User: The target is a YbjN domain-containing protein from Sphingomonadaceae.

Target sequence: MEKPLKTNVIAAAKVDETTITDILENGAIDFIDNGGLYVTGYPFNFWIDLDKTRKLLIIYSFWETMHDVNELEMLRFGNETSQNKVMLQFSYNAEYGRFYAYYTHPFSVGLLAPQVLKLCQKFSSIFDEVVKDGIAGGILQDFPDCPCGDVTDEAAAADGTVH

Starting minibinder sequence: RKIPLQQQKQLAHRVFTDLSGKPPEELTDDQKKRFLKKFLEVMEHVPPEEYVQLFSPKGGPEQVKAFVAEKLAPYLDQFNALLAEFEAEQ

Co-folded model of the target and the binder:
Amino acid sequence: MEKPLKTNVIAAAKVDETTITDILENGAIDFIDNGGLYVTGYPFNFWIDLDKTRKLLIIYSFWETMHDVNELEMLRFGNETSQNKVMLQFSYNAEYGRFYAYYTHPFSVGLLAPQVLKLCQKFSSIFDEVVKDGIAGGILQDFPDCPCGDVTDEAAAADGTVH
Amino acid sequence: RKIPLQQQKQLAHRVFTDLSGKPPEELTDDQKKRFLKKFLEVMEHVPPEEYVQLFSPKGGPEQVKAFVAEKLAPYLDQFNALLAEFEAEQ
Repeated sequence: MEKPLKTNVIAAAKVDETTITDILENGAIDFIDNGGLYVTGYPFNFWIDLDKTRKLLIIYSFWETMHDVNELEMLRFGNETSQNKVMLQFSYNAEYGRFYAYYTHPFSVGLLAPQVLKLCQKFSSIFDEVVKDGIAGGILQDFPDCPCGDVTDEAAAADGTVH
Repeated sequence: RKIPLQQQKQLAHRVFTDLSGKPPEELTDDQKKRFLKKFLEVMEHVPPEEYVQLFSPKGGPEQVKAFVAEKLAPYLDQFNALLAEFEAEQ
């Protein structure tokens, strides 16, 4: 859809899970809603959680760390990433060996559908870069490209070619 | 519905660790590619709705173990054969 979504402010009291799925559907963004909202229509998948009591829209995902990673190294990576990237909050969970990214959007004054779509796009784009940085740094898990797999989305995005 | 390759790689690593008890770092690049190929072939038969919760913060090692036991059971012989090949190559 090339036209912008209608920009009426959605009153905070009316925001529920259907509000979010309607926004995604109207933006032609794929998702799976099966015990939680998992957005699949961007290059990097993520969850959306809705805290209706606190009026928070929470976008989050994670990546697994190398098994032998050092806690100080992970903290330094988080700090450096925060210096170089905008928007996202990062944390390391040593128990599960995970590096998390979160973005929390308050909507107590209302919610704008086009902004939700932009936040999703930005989250996916930024965390994809962060994960690539962490893999290159040897602290996040990597699997080499499979010659038989679908590898073209990244190259197509860089060239602007549609596959 | 297909999950992006990068997220599929993440899940493949977790499934390998569940099946083998070993971190993926113990595999050579060739073995990783062979495991990922088998994993992707198998996952074409598994609807994404059956495993997307493994990408949530609540989807830890016990949830991966349950997924492998419940949804990948028909394919375990194929995975175990591949793991046996890896052991023979050491």

Every structure and binding effect here is a computed prediction, not a measurement. What happens when the binder's Lys2 is changed to Asn?

Reply: Predicted affinity stays about the same. Lys2 sits in the opening loop with no steady hold on the target, and Asn only grazes the target's Thr40, so this side chain seems to contribute little. The starting design remains the reference.

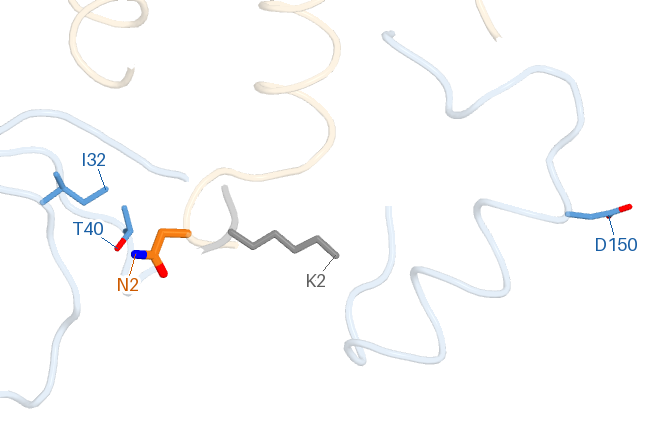
Lys2 to Asn near Ile32, Thr40 and Asp150, with the old side chain gray, the new one orange and target residues blue. The close-ups each come from a single predicted structure, whose polar contacts are dashed; the text goes by what most predictions agree on, which may be fewer bonds.

User: What about Phe55 to Ile in the binder's third helix?

Reply: Predicted affinity falls. Phe55 lies against the target's Tyr38, and its backbone hydrogen-bonds to the target's Trp47. With Ile, the binder has no reliable modelled position. A shorter, branched side chain may be a poor substitute for a flat ring beside these aromatics, and the mutation is dropped.

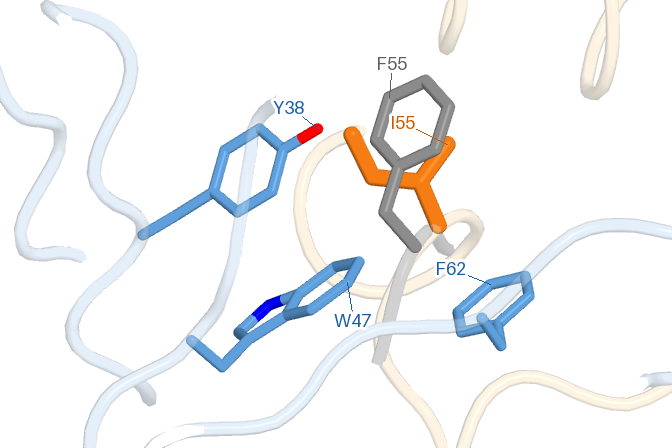
Phe55 to Ile, with the target's Tyr38, Trp47 and Phe62.

User: And Asp29 to Glu together with Glu49 to Ala?

Reply: The pair lowers predicted affinity and is set aside. Asp29, in the binder's second helix, touches the target's Pro144. Glu49, in the third, meets the target's Ile32 and makes a backbone hydrogen bond to Asn34. The mutant's placement is uncertain, and the loss cannot be assigned to either mutation.

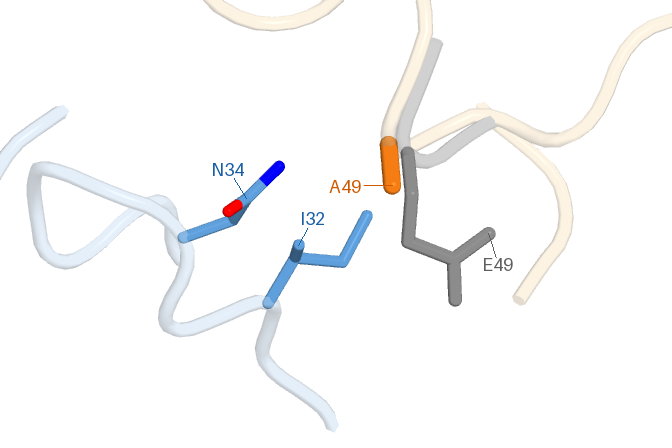
Glu49 to Ala beside the target's Ile32 and Asn34.

User: How does Leu36 to Trp fare in the second helix?

Reply: It brings a fall in predicted affinity. The binder's Leu36 nestles against Phe143 and Cys146 in a target loop. Trp is also hydrophobic but much bulkier, and it may not fit there, though no dependable complex emerges to show a clash. Leu stays.

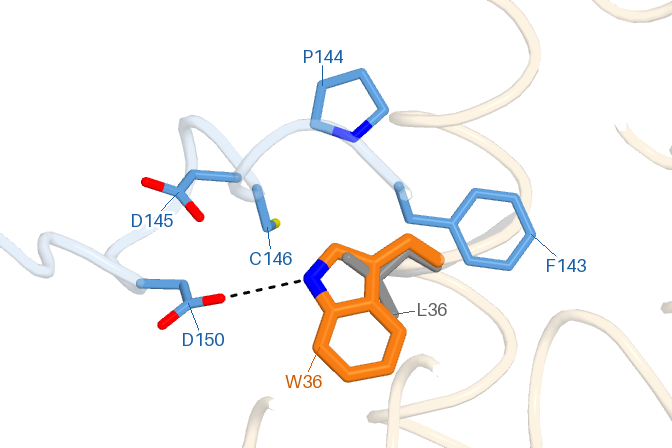
Leu36 to Trp by the target's Phe143, Pro144 and Cys146.

User: What does Ser56 to Phe do?

Reply: Predicted affinity falls here too. Ser56, in the loop after the binder's third helix, rests against the target's Trp47. Phe could in principle stack with that ring, but the mutant does not settle convincingly on the target. The spot may only have room for a small residue, and Ser is retained.

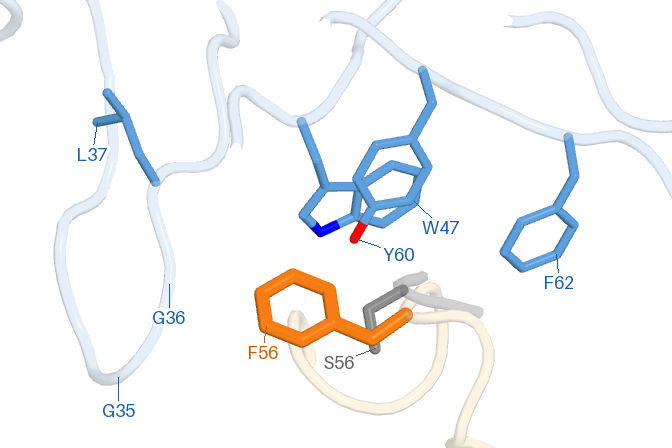
Ser56 to Phe, with Trp47, Tyr60 and Phe62 among the target residues shown.

User: Suppose the binder takes both Arg14 to Asp and Pro23 to Ser?

Reply: Together they reduce predicted affinity, so neither is kept. Arg14, in the first helix, forms a salt bridge with the target's Glu64 while lying near the like-charged Arg98. The binder's loop residue Pro23 touches the target's His67. Asp might repel Glu64, and Ser might loosen the loop, but the modelled complex is too uncertain to separate these possibilities.

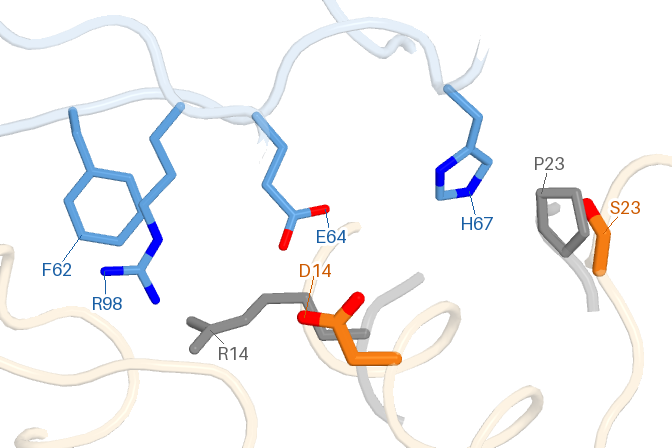
Arg14 to Asp and Pro23 to Ser, with the target's Glu64, His67 and Arg98.

User: What comes of Leu5 to Ser in the first helix?

Reply: There is no real change in predicted affinity. Leu5 only brushes the target's Asp150, and Ser just reaches its Asn45. Contacts shift elsewhere, including loss of the hydrogen bond from the binder's Gln10 to the backbone of the target's Phe62, with little net effect. Position 5 looks peripheral, and the reference stands.

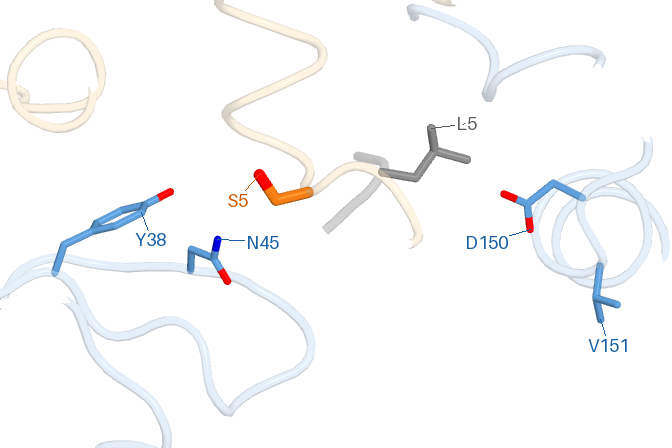
Leu5 to Ser near the target's Asn45 and Asp150.

User: And Glu25 to Val, in the loop between the first two helices?

Reply: Predicted affinity goes down. The binder's Glu25 touches the target's Met66 and hydrogen-bonds to Gln141 and to both the backbone and side chain of His67. Val cannot make those side-chain bonds, and it leaves the binding position in doubt. The bonds probably outweigh any repulsion from the target's nearby Asp68, so Glu stays.

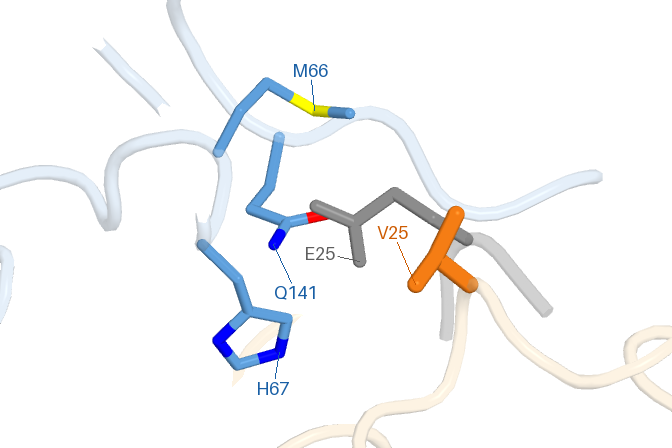
Glu25 to Val, with the target's Met66, His67 and Gln141.

User: What is the effect of Glu49 to Phe on its own?

Reply: Predicted affinity holds roughly level. Phe gives up the contact with the target's Ile32 but keeps the backbone hydrogen bond to Asn34, which needs no particular side chain. Glu's negative charge therefore seems dispensable. With nothing gained, the starting design is still the reference.

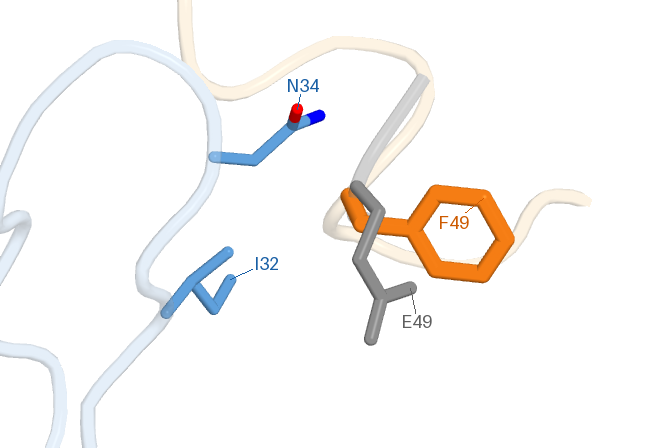
Glu49 to Phe next to the target's Ile32 and Asn34.

User: How about Pro57 to Tyr, in the loop after the third helix?

Reply: Predicted affinity rises. Pro57 lies against the target's Tyr60 and Tyr100, with a backbone hydrogen bond to Arg98. Tyr keeps both ring contacts, and its backbone bonds to Tyr60 instead. Unlike proline, it has a backbone NH to donate, which may help, as may its larger surface. This design becomes the reference.

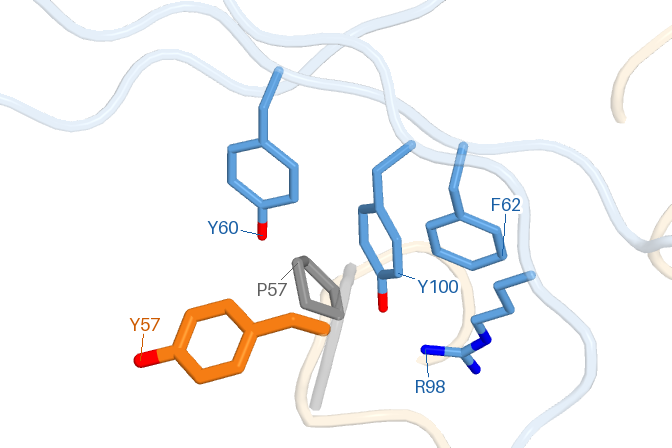
Pro57 to Tyr among the target's Tyr60, Phe62, Arg98 and Tyr100.

User: What follows from Leu54 to Glu with Pro61 to Leu?

Reply: Predicted affinity falls sharply, and both are discarded. Leu54, in the binder's third helix, only skims the target's Phe62 and Arg98, while Pro61, in the fourth, leans on the target's Tyr96. No trustworthy complex results. These modest contacts hardly explain so large a loss; one or both mutations may disturb the binder's own shape.

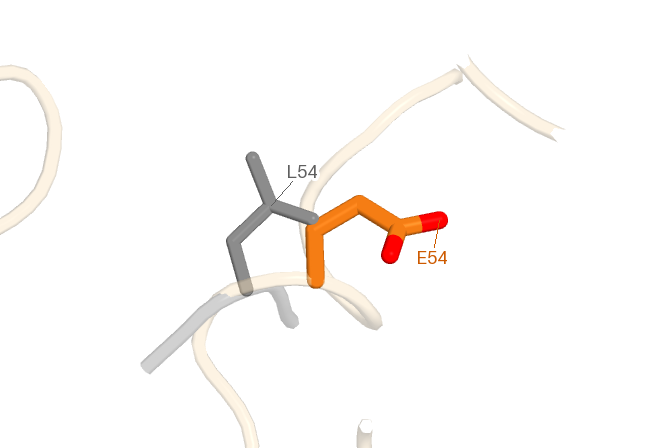
Leu54 to Glu, with no target residue near enough to be drawn.

User: And Pro4 to Ser combined with Gln6 to Arg?

Reply: This step gives a large rise in predicted affinity. Pro4, in the binder's opening loop, simply touches the target's Asn45. Ser makes a backbone hydrogen bond to that residue, and also contacts the target's Pro43 and bonds to its backbone. In the first helix, Arg6 keeps Gln's contacts with the target's Phe44 and Trp63 and adds a salt bridge to Asp128, despite the positive Lys132 nearby.

The new polar links plausibly account for the gain, though neither mutation is tested alone. Both join Tyr57 in the reference.

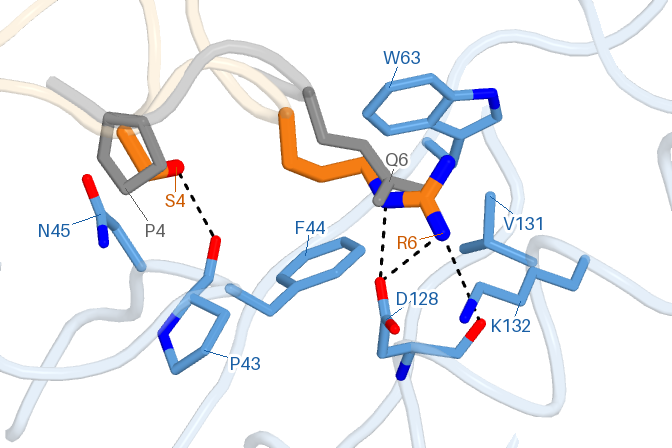
Pro4 to Ser and Gln6 to Arg, with the target's Pro43, Phe44, Asn45, Trp63, Asp128 and Lys132.

User: What if Arg1 to Phe is paired with Tyr57 to Lys?

Reply: Predicted affinity is essentially unchanged. At the binder's tip, Arg1 touches the target's Asp30, whereas Phe meets Thr152. Lys57 keeps the backbone bond and contact with the target's Tyr60, adds a backbone bond to Arg98, lies along Tyr100 and hydrogen-bonds to Tyr102. A long nonaromatic side chain may thus serve at 57, although the two mutations could offset each other. The reference keeps Arg1 and Tyr57.

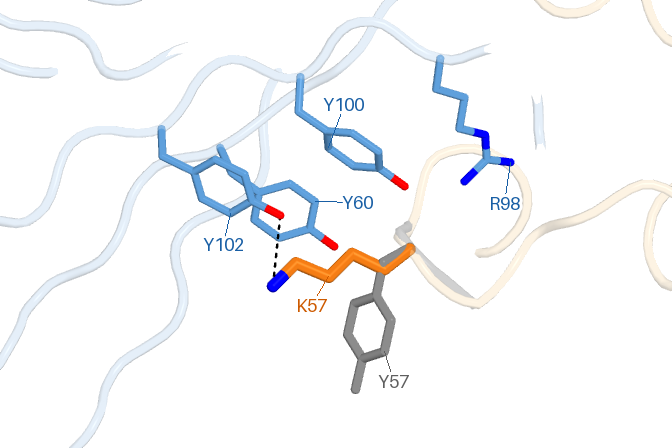
Tyr57 to Lys, with the target's Tyr60, Arg98, Tyr100 and Tyr102.

User: How do Pro48 to Lys and Phe55 to Trp do together?

Reply: They cause a steep fall in predicted affinity and are not carried forward. Both sit in the binder's third helix, where Pro48 meets the target's Ile32 and Phe55 its Tyr38 and Trp47. The mutant cannot be placed reliably. Taken with the Ile result, this is consistent with a close fit around Phe55, but Lys48 could also be responsible.

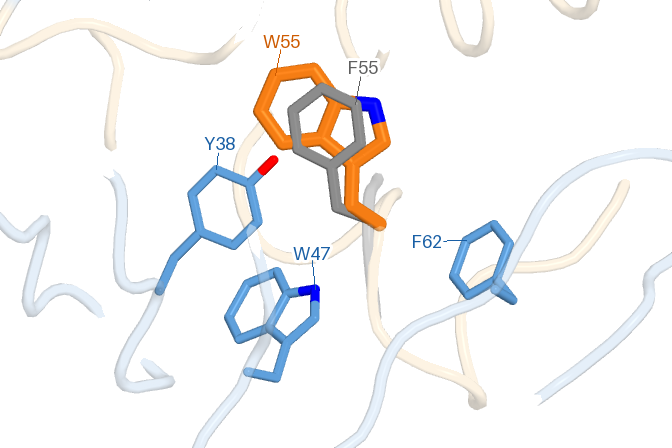
Phe55 to Trp beside the target's Tyr38, Trp47 and Phe62.

User: What about Lys32 to Leu in the second helix?

Reply: Predicted affinity falls. Leu touches the target's Phe143 and Pro144 just as Lys does, but neighboring contacts disappear: the binder's His13 leaves the target's Gln141, Pro24 leaves Phe143, and Lys33 leaves Pro144. Lys may help seat this whole target loop in a way that a shorter, hydrophobic residue cannot. It stays in the reference.

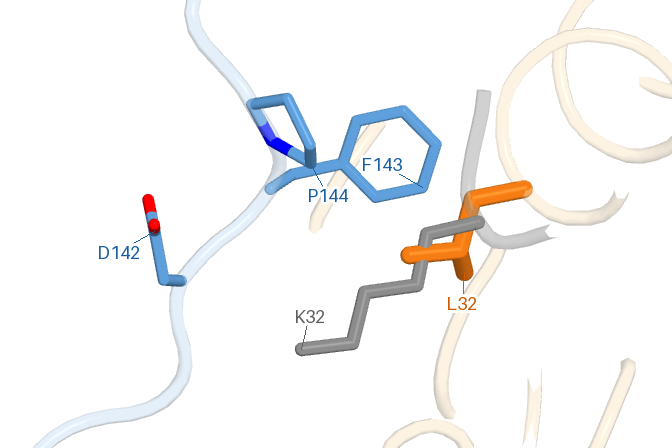
Lys32 to Leu against the target's Asp142, Phe143 and Pro144.

User: And Arg14 to Leu along with Gly59 to Ala?

Reply: With this pair, predicted affinity rises. The binder's Leu14 still touches the target's Glu64, giving up the salt bridge and a contact with Phe62, but also removing a positive charge near Arg98. The binder's Gln10 now hydrogen-bonds to Glu64. Ala59 keeps Gly's backbone bond to Arg98 and may stiffen the binder's loop.

A neutral residue at 14 might avoid repulsion from both target charges, which would fit the earlier fall with Asp, but neither step isolates this position. Both mutations enter the reference.

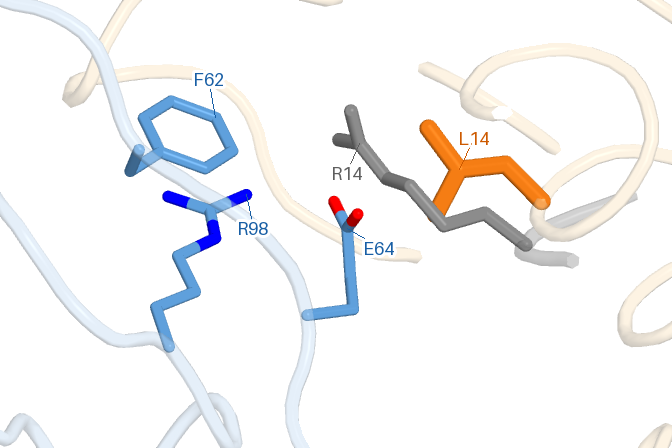
Arg14 to Leu, with the target's Phe62, Glu64 and Arg98.

User: What happens with Glu49 to Pro plus Gln53 to Asp?

Reply: The result is a fall in predicted affinity. In the binder's third helix, Pro49 keeps the backbone bond to the target's Asn34, while its side-chain contact shifts from Asn34 to Ile32. Gln53 hydrogen-bonds to the backbone of the target's Asn34 and Gly35, whereas the shorter Asp only grazes Asn34 and Trp47. Losing those bonds is a plausible cause, though proline could also strain the helix. Neither mutation is adopted.

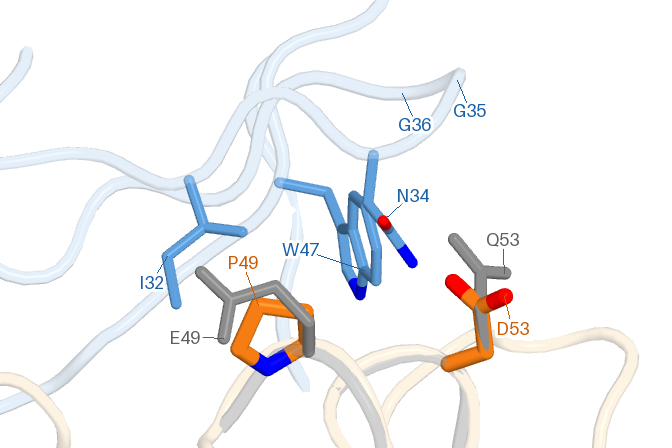
Glu49 to Pro and Gln53 to Asp, with the target's Ile32, Asn34, Gly35 and Trp47.

User: Which design comes out best overall?

Reply: It is the reference carrying Pro4 to Ser, Gln6 to Arg, Arg14 to Leu, Pro57 to Tyr and Gly59 to Ala. Its predicted affinity is far above that of the start, and its interface is modelled with confidence.

Final sequence: RKISLRQQKQLAHLVFTDLSGKPPEELTDDQKKRFLKKFLEVMEHVPPEEYVQLFSYKAGPEQVKAFVAEKLAPYLDQFNALLAEFEAEQ

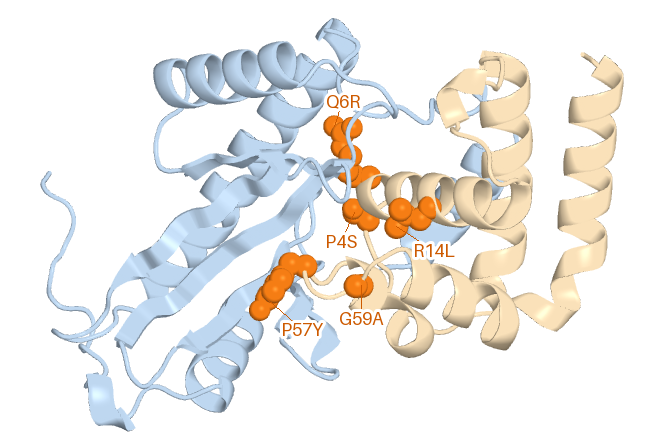
The whole final complex, with the target pale blue, the binder pale orange and side chains that differ from the start as orange spheres.

User: So what does this target want from a binder?

Reply: The predictions favor polar links around the target's aromatic residues. Near the binder's N-terminus, that means a small hydrogen-bonding residue at 4 for the target's Pro43 and Asn45, paired with a long positive one at 6 that lies along Phe44 and Trp63 and reaches Asp128. Neutral Leu14 beside the target's Glu64 is favored in combination with Ala59.

Along the target's strands, the predictions favor the binder's Phe55 against Tyr38, a small residue at 56 against Trp47, and Tyr, or possibly Lys, at 57, where the backbone can bond to Tyr60. Gln53 appears worth keeping for its reach to the target backbone at Asn34 and Gly35.

On the target's loops, they favor the binder's Glu25 for hydrogen bonds to His67 and Gln141, with Lys32 and a moderately sized Leu36 against Phe143. Binder positions 2, 5 and 49 each tolerate a single substitution without predicted gain.

The changes to avoid, by these predictions, are extra bulk at binder positions 36 and 56, Ile in place of the ring at 55, and hydrophobic replacements for Glu25 or Lys32. The steepest predicted falls come from changing Leu54 with Pro61, and Pro48 with Phe55, so those pairs are best left as they are.